Interviewer: The target is a TonB C-terminal domain-containing protein from Bacteroidota.

Target sequence: MSCDFFQKKKLAEEEMIDTIIDYKSVDTFPLFPDCDSIPSHEKQRVCSQIKLSEHIFASLSESNIITARKVADTVRVKLLVSSSGKVSLTNVEMSDNLLKQIPTIDSLLKNSIATMPVLKPALKRGIPVATEFSLPIVIVN

Starting minibinder: LKIFMYYSLSDEDEKEMEKIIKELLKLVAKGNYDEAMKLMEKRAKKSSPKFYRILLHNLQRNLQ

Modelled complex:
């Protein structure tokens, strides 16, 4: 009897999980707080792109990353923005060489995303939805 | 260390952005600044406003 109760409660909580919509299918892309006042959707997306990249850039620059050898490589990061606007890191892909050169890169990216502000979520037909998108980061030394 | 980030571009635009960044970095490394500026101007004529602004922002952040 108590096991059935806990099972039903767990299922109800899982039913609250966001439906993830591909970023190309949303009507409105997630927005950084300061970008909402811009009257053009295209300029809003550029504003949010810049704000997002500045946040991550600041975190990486503060870490004073030093590589022993020349590096020219791309880290591919996947970010999820929930229907409530919470940003989370879902995947990081990088070469073995880059990981060897910058072994802290995963934790640096994880910490940067953990300090991300809550965004205005993506919209589909006026409804907040979760969306996932890829963020290529080209690192050159 | 130079760090370039861009997202929400089409797959074609993401490949083009990566290519342009690599070409510009090679030109700047060789001191070919005039050729780098010509490449920027040439691509700006064919670029959407979004593509150009993202590229310019990344360059300004990394080359100053």
């Amino acid at each position: 009897m108590s096991c059935d109760f806990f099972q039903k409660k767990k299922l109800a909580e899982e039913e609250m999980i966001d439906t993830i919509i591909d970023y190309k299918s949303v009507d409105t892309f997630p927005l950084f707080p300061d970008c909402d006042s811009i009257p053009s959707h295209e300029k809003q997306r550029v504003c949010s792109q810049i704000k997002l990249s500045e946040h991550i850039f600041a975190s990486l620059s503060e870490s004073n990353i030093i590589t022993a050898r020349k590096v020219a490589d791309t880290v591919r990061v996947k970010l999820l923005v929930s229907s409530s606007g919470k940003v989370s890191l879902t995947n990081v892909e990088m070469s073995d060489n880059l990981l060897k050169q910058i072994p802290t890169i995963d934790s640096l990216l994880k910490n940067s995303i953990a300090t991300m502000p809550v965004l205005k979520p993506a919209l589909k037909r006026g409804i907040p939805v979760a969306t996932e998108f890829s963020l290529p980061i080209v690192i050159v030394n | 260390l130079k760090i370039f980030m861009y997202y929400s571009l089409s797959d074609e635009d993401e490949k083009e952005m990566e290519k342009i960044i690599k070409e510009l970095l090679k030109l700047v490394a060789k001191g070919n600044y005039d050729e780098a500026m010509k490449l920027m101007e040439k691509r700006a004529k064919k670029s959407s406003p979004k593509f150009y602004r993202i590229l310019l922002h990344n360059l300004q952040r990394n080359l100053q």

Designer: All structures and binding outcomes here are predictions, with no affinity measurements behind them.

Interviewer: The first round is the binder mutation p.Arg53Glu. What happens?

Designer: Arg53 sits in helix 3, but the starting design has no reliable placement on the target, so its contacts are unknown. The mutation is predicted to be harmless, without helping. The placement stays uncertain after the charge reversal, and the start remains the incumbent, our best so far.

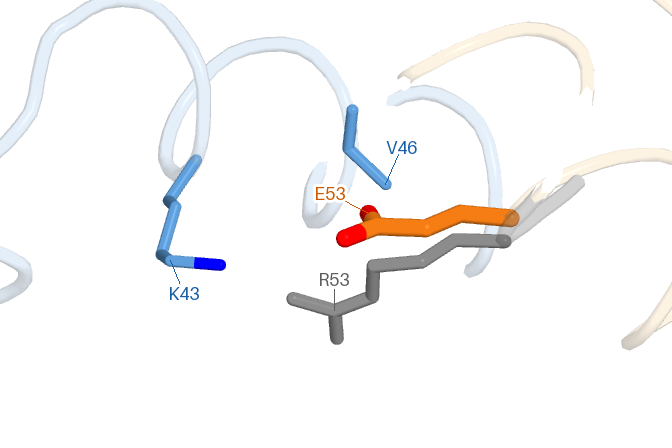
Binder p.Arg53Glu is shown with the old side chain gray, the new one orange, and target Lys43 and Val46 blue. Throughout, dashed lines are the polar contacts of just the one model drawn; the description keeps to bonds found in a majority of the models.

Interviewer: What about p.Met5Ile?

Designer: Met5, in strand 1, likewise has no dependable contacts. This variant is expected to be a stronger binder and becomes the incumbent. Ile5 nestles against target Ser53, Ile56, Phe57, Leu135 and Ile137. Isoleucine branches at its beta carbon, which favors strands, so it may steady the binder against this largely hydrophobic patch.

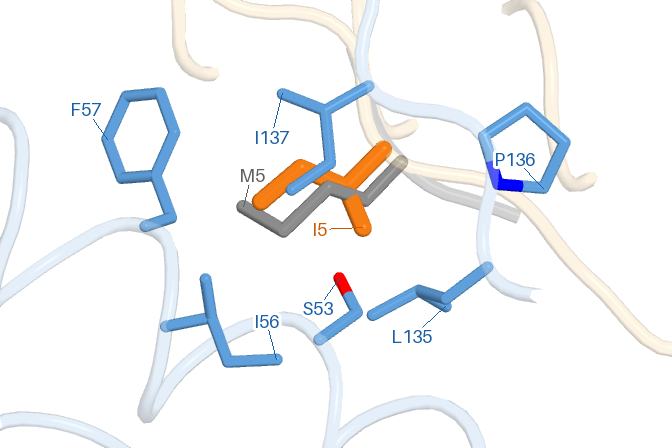
Binder p.Met5Ile appears with target Ser53, Ile56, Phe57, Leu135 and Ile137.

Interviewer: And p.Ile3Val with p.Tyr6Val?

Designer: Ile3, in the strand, touches target Phe57 and Leu60. Tyr6, just beyond it, rests on target Pro136 and Val138 and shares a backbone hydrogen bond with Pro136. The pair is predicted to be harmful and is dropped. The placement becomes uncertain again. Smaller side chains may cover these surfaces poorly, though either mutation could be responsible.

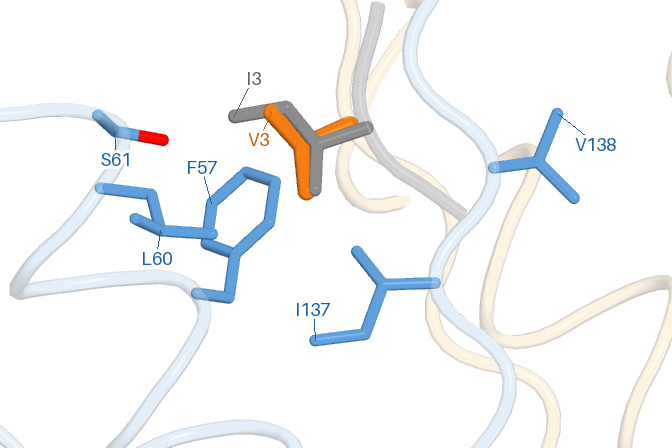
Binder p.Ile3Val appears with target Phe57, Leu60 and nearby residues.

Interviewer: How do p.Tyr6Phe and p.Ala29Gln fare?

Designer: Tyr6 has those same contacts, while Ala29, in helix 1, has no lasting ones. Together they are predicted to be helpful, and both are kept. Phe6 preserves tyrosine's contacts, suggesting the hydroxyl is dispensable. Gln29 reaches target Ala72 and hydrogen-bonds to its backbone. Other contacts shift too, and neither mutation can take sole credit.

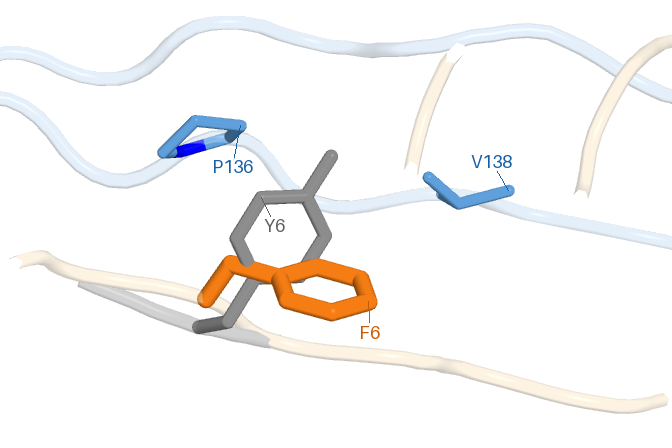
Binder p.Tyr6Phe appears with target Pro136 and Val138.

Interviewer: What follows from p.Glu14Leu and p.Arg53Met?

Designer: Glu14, in helix 1, forms a salt bridge with target Lys24, and binder Arg53 leans on target Val46. The result is expected to be a much weaker binder, so the incumbent stays. Leu14 meets target Pro136, while Met53 only grazes target Val46. Binder Asp11 also loses its bridge to target Lys24, so lost charge pairing may contribute.

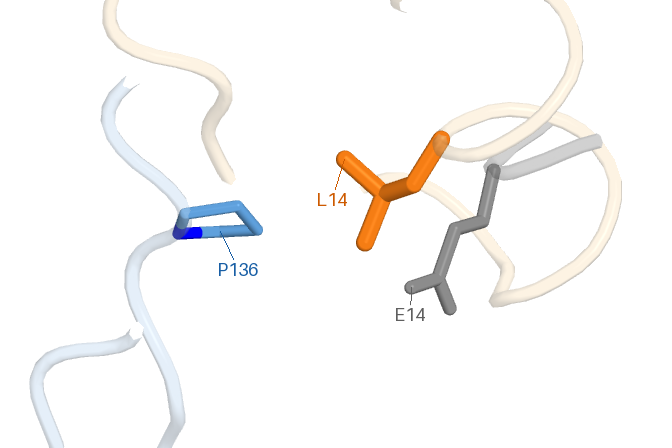
Binder p.Glu14Leu appears with target Pro136, the old binder overlaid on the new pose.

Interviewer: What does p.Tyr7Phe do?

Designer: Tyr7, in the loop after the strand, touches target Gln49 and Leu135 and hydrogen-bonds to the target backbone at Gln49 and Ile50. The mutation is predicted to be helpful and carries forward. Phe7 sits among target Tyr23, Phe29, Gln49, Leu52, Phe133 and Leu135. With no hydroxyl needing a partner, the ring probably settles better into this mostly hydrophobic pocket.

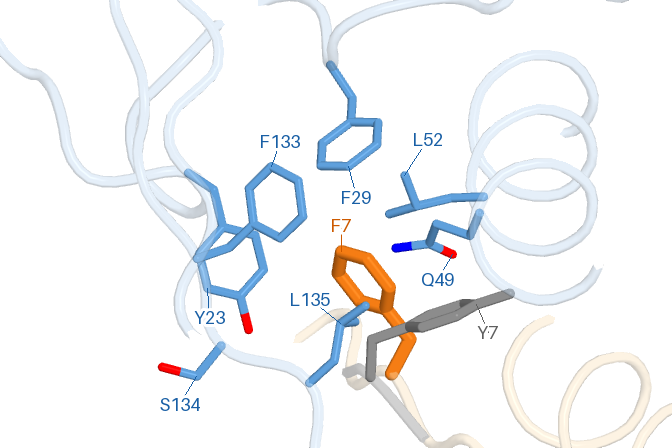
Binder p.Tyr7Phe appears with target Tyr23, Phe29, Gln49, Leu52, Phe133 and Leu135.

Interviewer: And p.Lys2Tyr?

Designer: Lys2, in the strand, pairs its backbone with that of target Val140. The swap is predicted to be harmless, but does not displace the incumbent. Tyr2 keeps the hydrogen bond and adds packing against that valine, while binder Leu1 loses target Ile65. The backbone bond may be what matters here.

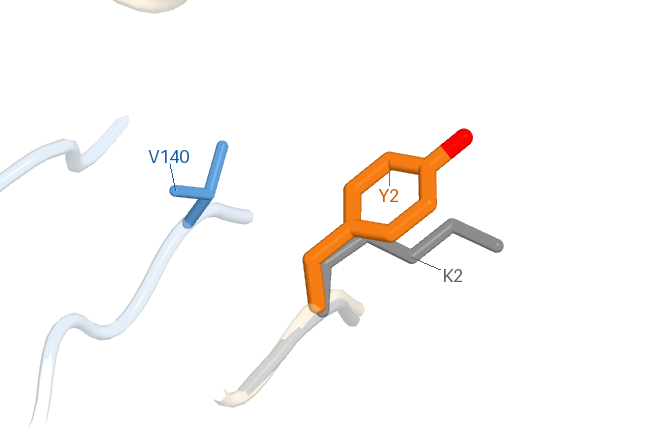
Binder p.Lys2Tyr appears with target Val140.

Interviewer: This round combines p.Phe7Gln, p.Val28Tyr and p.His57Lys. What happens?

Designer: Phe7 fills its pocket, Val28 in helix 1 touches target Val140, and His57 in helix 3 lies against target Ile50 and Glu54. The combination is predicted to be very harmful and is discarded. No reliable placement remains. Putting polar glutamine into a hydrophobic pocket is a plausible cause, but the mutations cannot be separated.

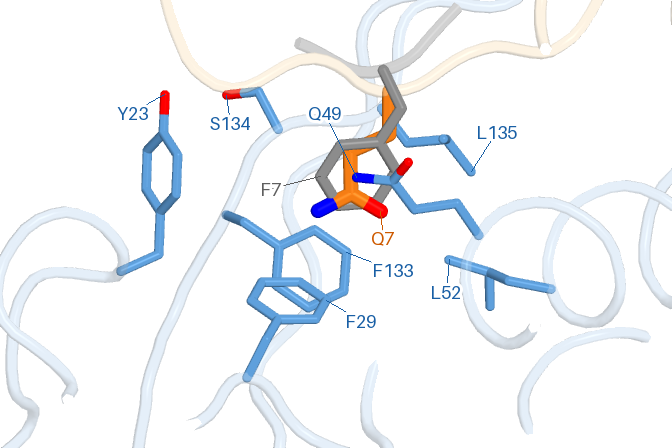
Binder p.Phe7Gln appears with target Tyr23, Phe29, Gln49, Leu52, Phe133 and Leu135.

Interviewer: What about p.Arg53Glu, p.Ile54Val and p.Asn58Gln?

Designer: All lie in binder helix 3. Arg53 touches target Val46, Ile54 just brushes target Gln49, and Asn58 has no consistent partner. This design is expected to be a much stronger binder and becomes the incumbent. Glu53 retains target Val46, Val54 fits against target Val46, Gln49 and Ile50, and Gln58 hydrogen-bonds to target Ser53. A smaller valine may seat the helix better while the longer glutamine reaches a partner, but the gain belongs to the group.

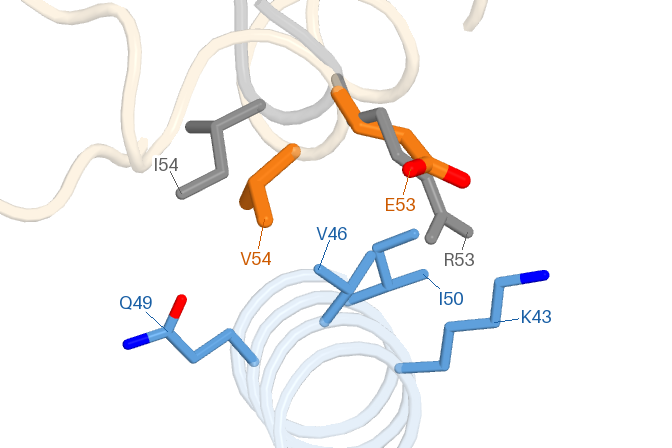
Binder p.Ile54Val and p.Arg53Glu appear with target Lys43, Val46, Gln49 and Ile50.

Interviewer: How about p.Lys2Tyr, p.Met40His and p.Leu63Met?

Designer: Lys2 has its backbone bond to target Val140. Binder Met40, in helix 2, and Leu63, in helix 3, make no sustained target contact. The set is predicted to be very harmful and is rejected. The backbone bond survives, and His40 and Met63 find no target partner. Binder Gln29 and Phe51 lose packing against target Asn141 and Arg45, respectively, perhaps because the binder's own fold shifts.

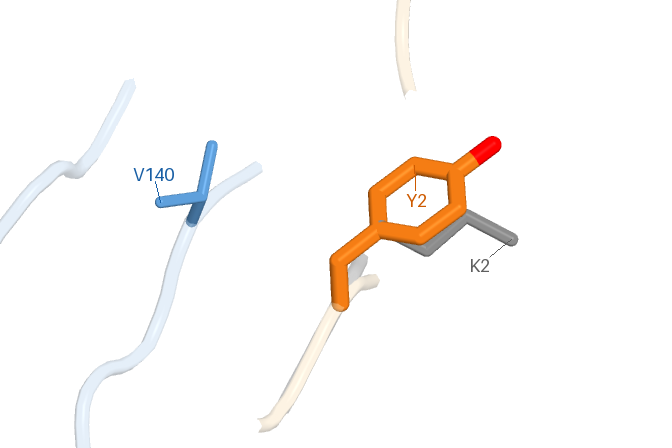
Binder p.Lys2Tyr is drawn beside target Val140.

Interviewer: And p.Lys15Asp alone?

Designer: Lys15, in helix 1, has no regular target partner. The variant is expected to be a much weaker binder and is dropped. Asp15 has no partner either, but binder Glu14 trades its salt bridge with target Arg76 for one with target Lys24, among other shifts. Aspartate suits helices poorly and adds negative charge to an acidic stretch, which may unsettle this helix.

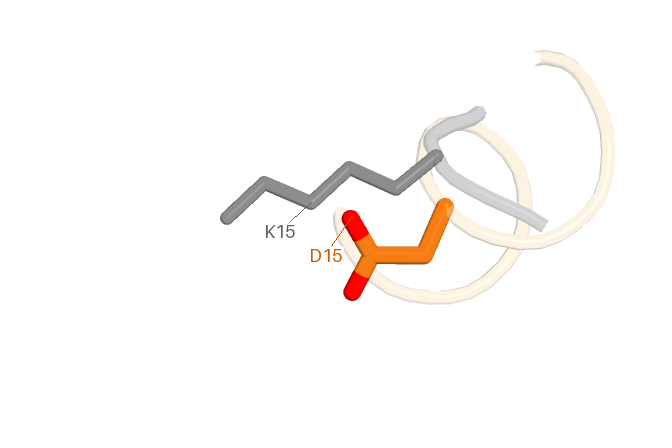
Binder p.Lys15Asp appears with the old binder overlaid on the new pose and no target residue near enough to draw.

Interviewer: What comes of p.Lys2Tyr with p.Val28Ile?

Designer: Lys2 pairs with target Val140, while binder Val28 has no persistent contact in this incumbent. The pair is predicted to be very harmful, so neither stays. Tyr2 keeps the backbone bond, and Ile28 gains nothing. Binder Leu25 loses target Val138, and binder Lys50 moves from target Arg45 toward Glu42 and Val46. These contacts do not clearly explain so large a setback.

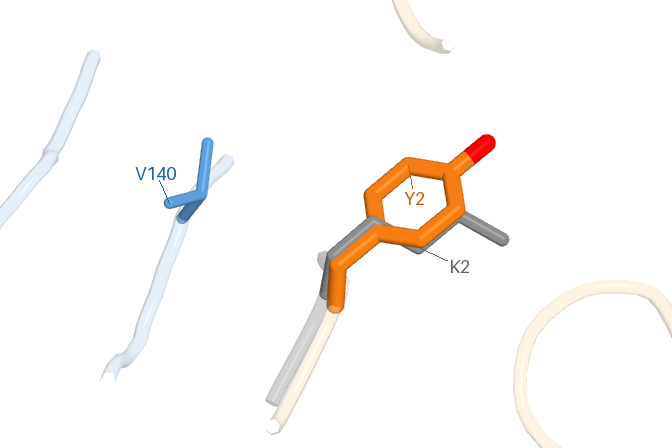
Target Val140 is shown with binder p.Lys2Tyr.

Interviewer: And p.Lys2Tyr with p.Lys50Glu?

Designer: Lys2 pairs as before. Lys50, in a loop, lies against target Arg45 despite their like charges, and makes a backbone hydrogen bond to it. This is expected to be a weaker binder, and the incumbent holds. Tyr2 bonds to and touches target Val140, while Glu50 lies against target Glu42 and Val46. It apparently exchanges one like-charge neighbor for another and gives up the hydrogen bond, though its effect is not isolated.

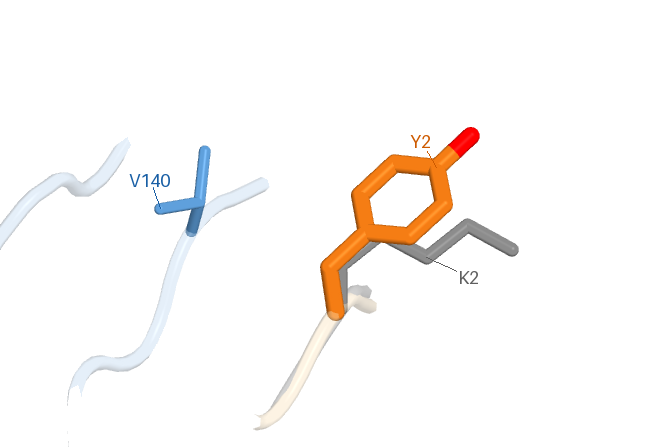
Binder p.Lys2Tyr is shown next to target Val140.

Interviewer: What does p.Lys22Ile change?

Designer: Lys22, in helix 1, touches target Ala72 and Asp73. The mutation is predicted to be harmless, with no gain, and is not kept. Ile22 retains only the alanine contact, suggesting that the aspartate contact contributes little.

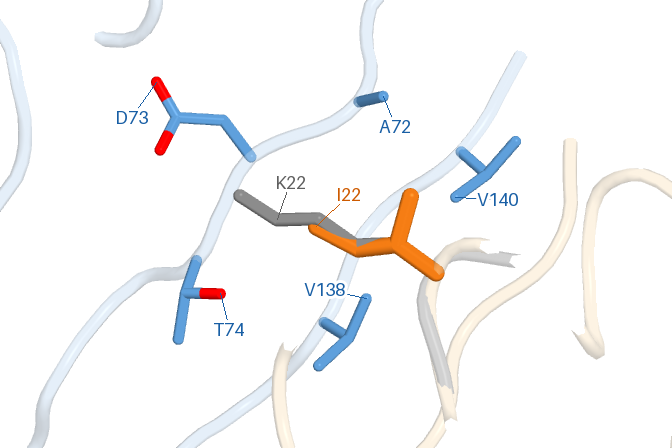
Binder p.Lys22Ile appears with target Ala72, Asp73 and nearby residues.

Interviewer: How do p.Ile5Thr and p.Arg61Gln fare?

Designer: Ile5 occupies its hydrophobic patch. Arg61, in helix 3, touches target Glu54 and Phe57, forming a salt bridge with the glutamate. The variant is expected to bind about as well, so the incumbent stays. Thr5 touches target Ile56, Leu135 and Ile137 and hydrogen-bonds to target Ser53. Gln61 keeps the packing without the bridge. Threonine is also beta-branched, which fits shape mattering at position 5, although the two mutations could offset each other.

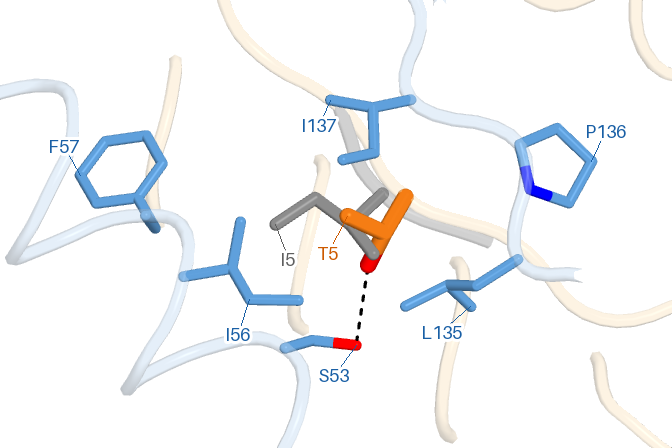
Binder p.Ile5Thr appears with target Ser53, Ile56, Phe57, Leu135 and Ile137.

Interviewer: What about p.Ala44Met?

Designer: Ala44, in helix 2, has no stable target contact. The mutation is predicted to be very harmful and is discarded. Met44 has none either, yet binder Lys50 leaves target Arg45 for Glu42 and Val46. The extra bulk may crowd the binder's fold and displace that loop.

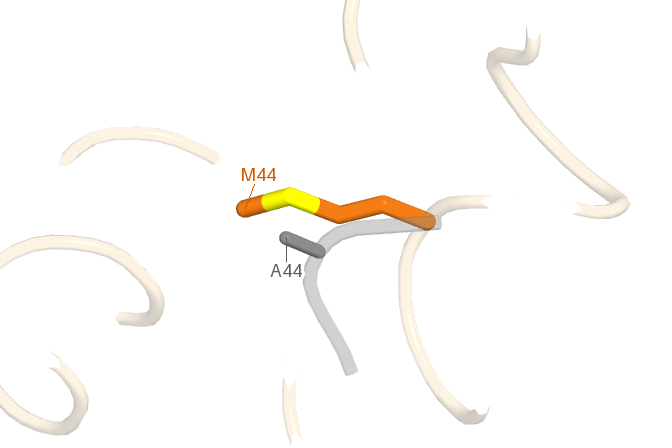
Binder p.Ala44Met appears with no target residue close enough to draw.

Interviewer: Which design is best overall?

Designer: The one carrying p.Met5Ile, p.Tyr6Phe, p.Tyr7Phe, p.Ala29Gln, p.Arg53Glu, p.Ile54Val and p.Asn58Gln. It is expected to be a much stronger binder than the start, and its interface is predicted with confidence.

Final sequence: LKIFIFFSLSDEDEKEMEKIIKELLKLVQKGNYDEAMKLMEKRAKKSSPKFYEVLLHQLQRNLQ

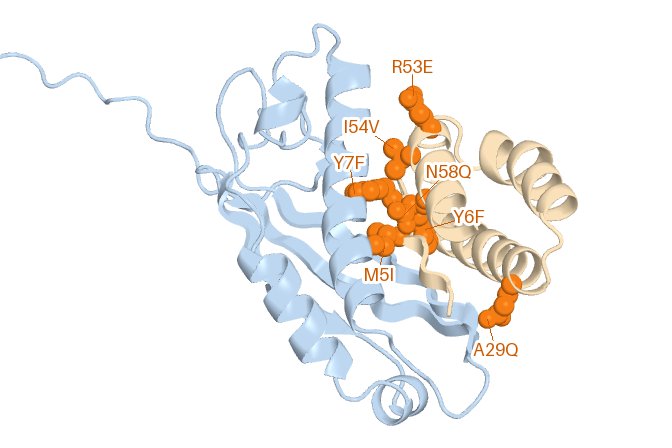
The whole complex shows the target in pale blue, the binder in pale orange, and side chains changed from the start as orange spheres.

Interviewer: So what does this target want from a binder?

Designer: The predictions favor an extended segment whose backbone at binder positions 2, 4 and 6 pairs with target Val140, Val138 and Pro136. Along it, they favor Ile3 against target Phe57 and Leu60, a beta-branched residue at 5, an aromatic ring at 6, and phenylalanine at 7 in the pocket around target Phe29, Leu52 and Phe133.

In binder helix 3, the favored combination has compact Val54 against target Val46 and Ile50, with polar His57 and Gln58 bonding to target Glu54 and Ser53. Helix 1 offers acidic Glu14 and Glu18 to target Arg76, and hydrophobic Ile21 and Leu25 to target Val138, though none of these is tested alone.

The predictions argue against polar groups at binder position 7, shrinking positions 3 and 6 together, and combinations that remove Glu14 or Lys50. They also disfavor aspartate at 15 and methionine at 44, so a position without target contacts is not necessarily free to change.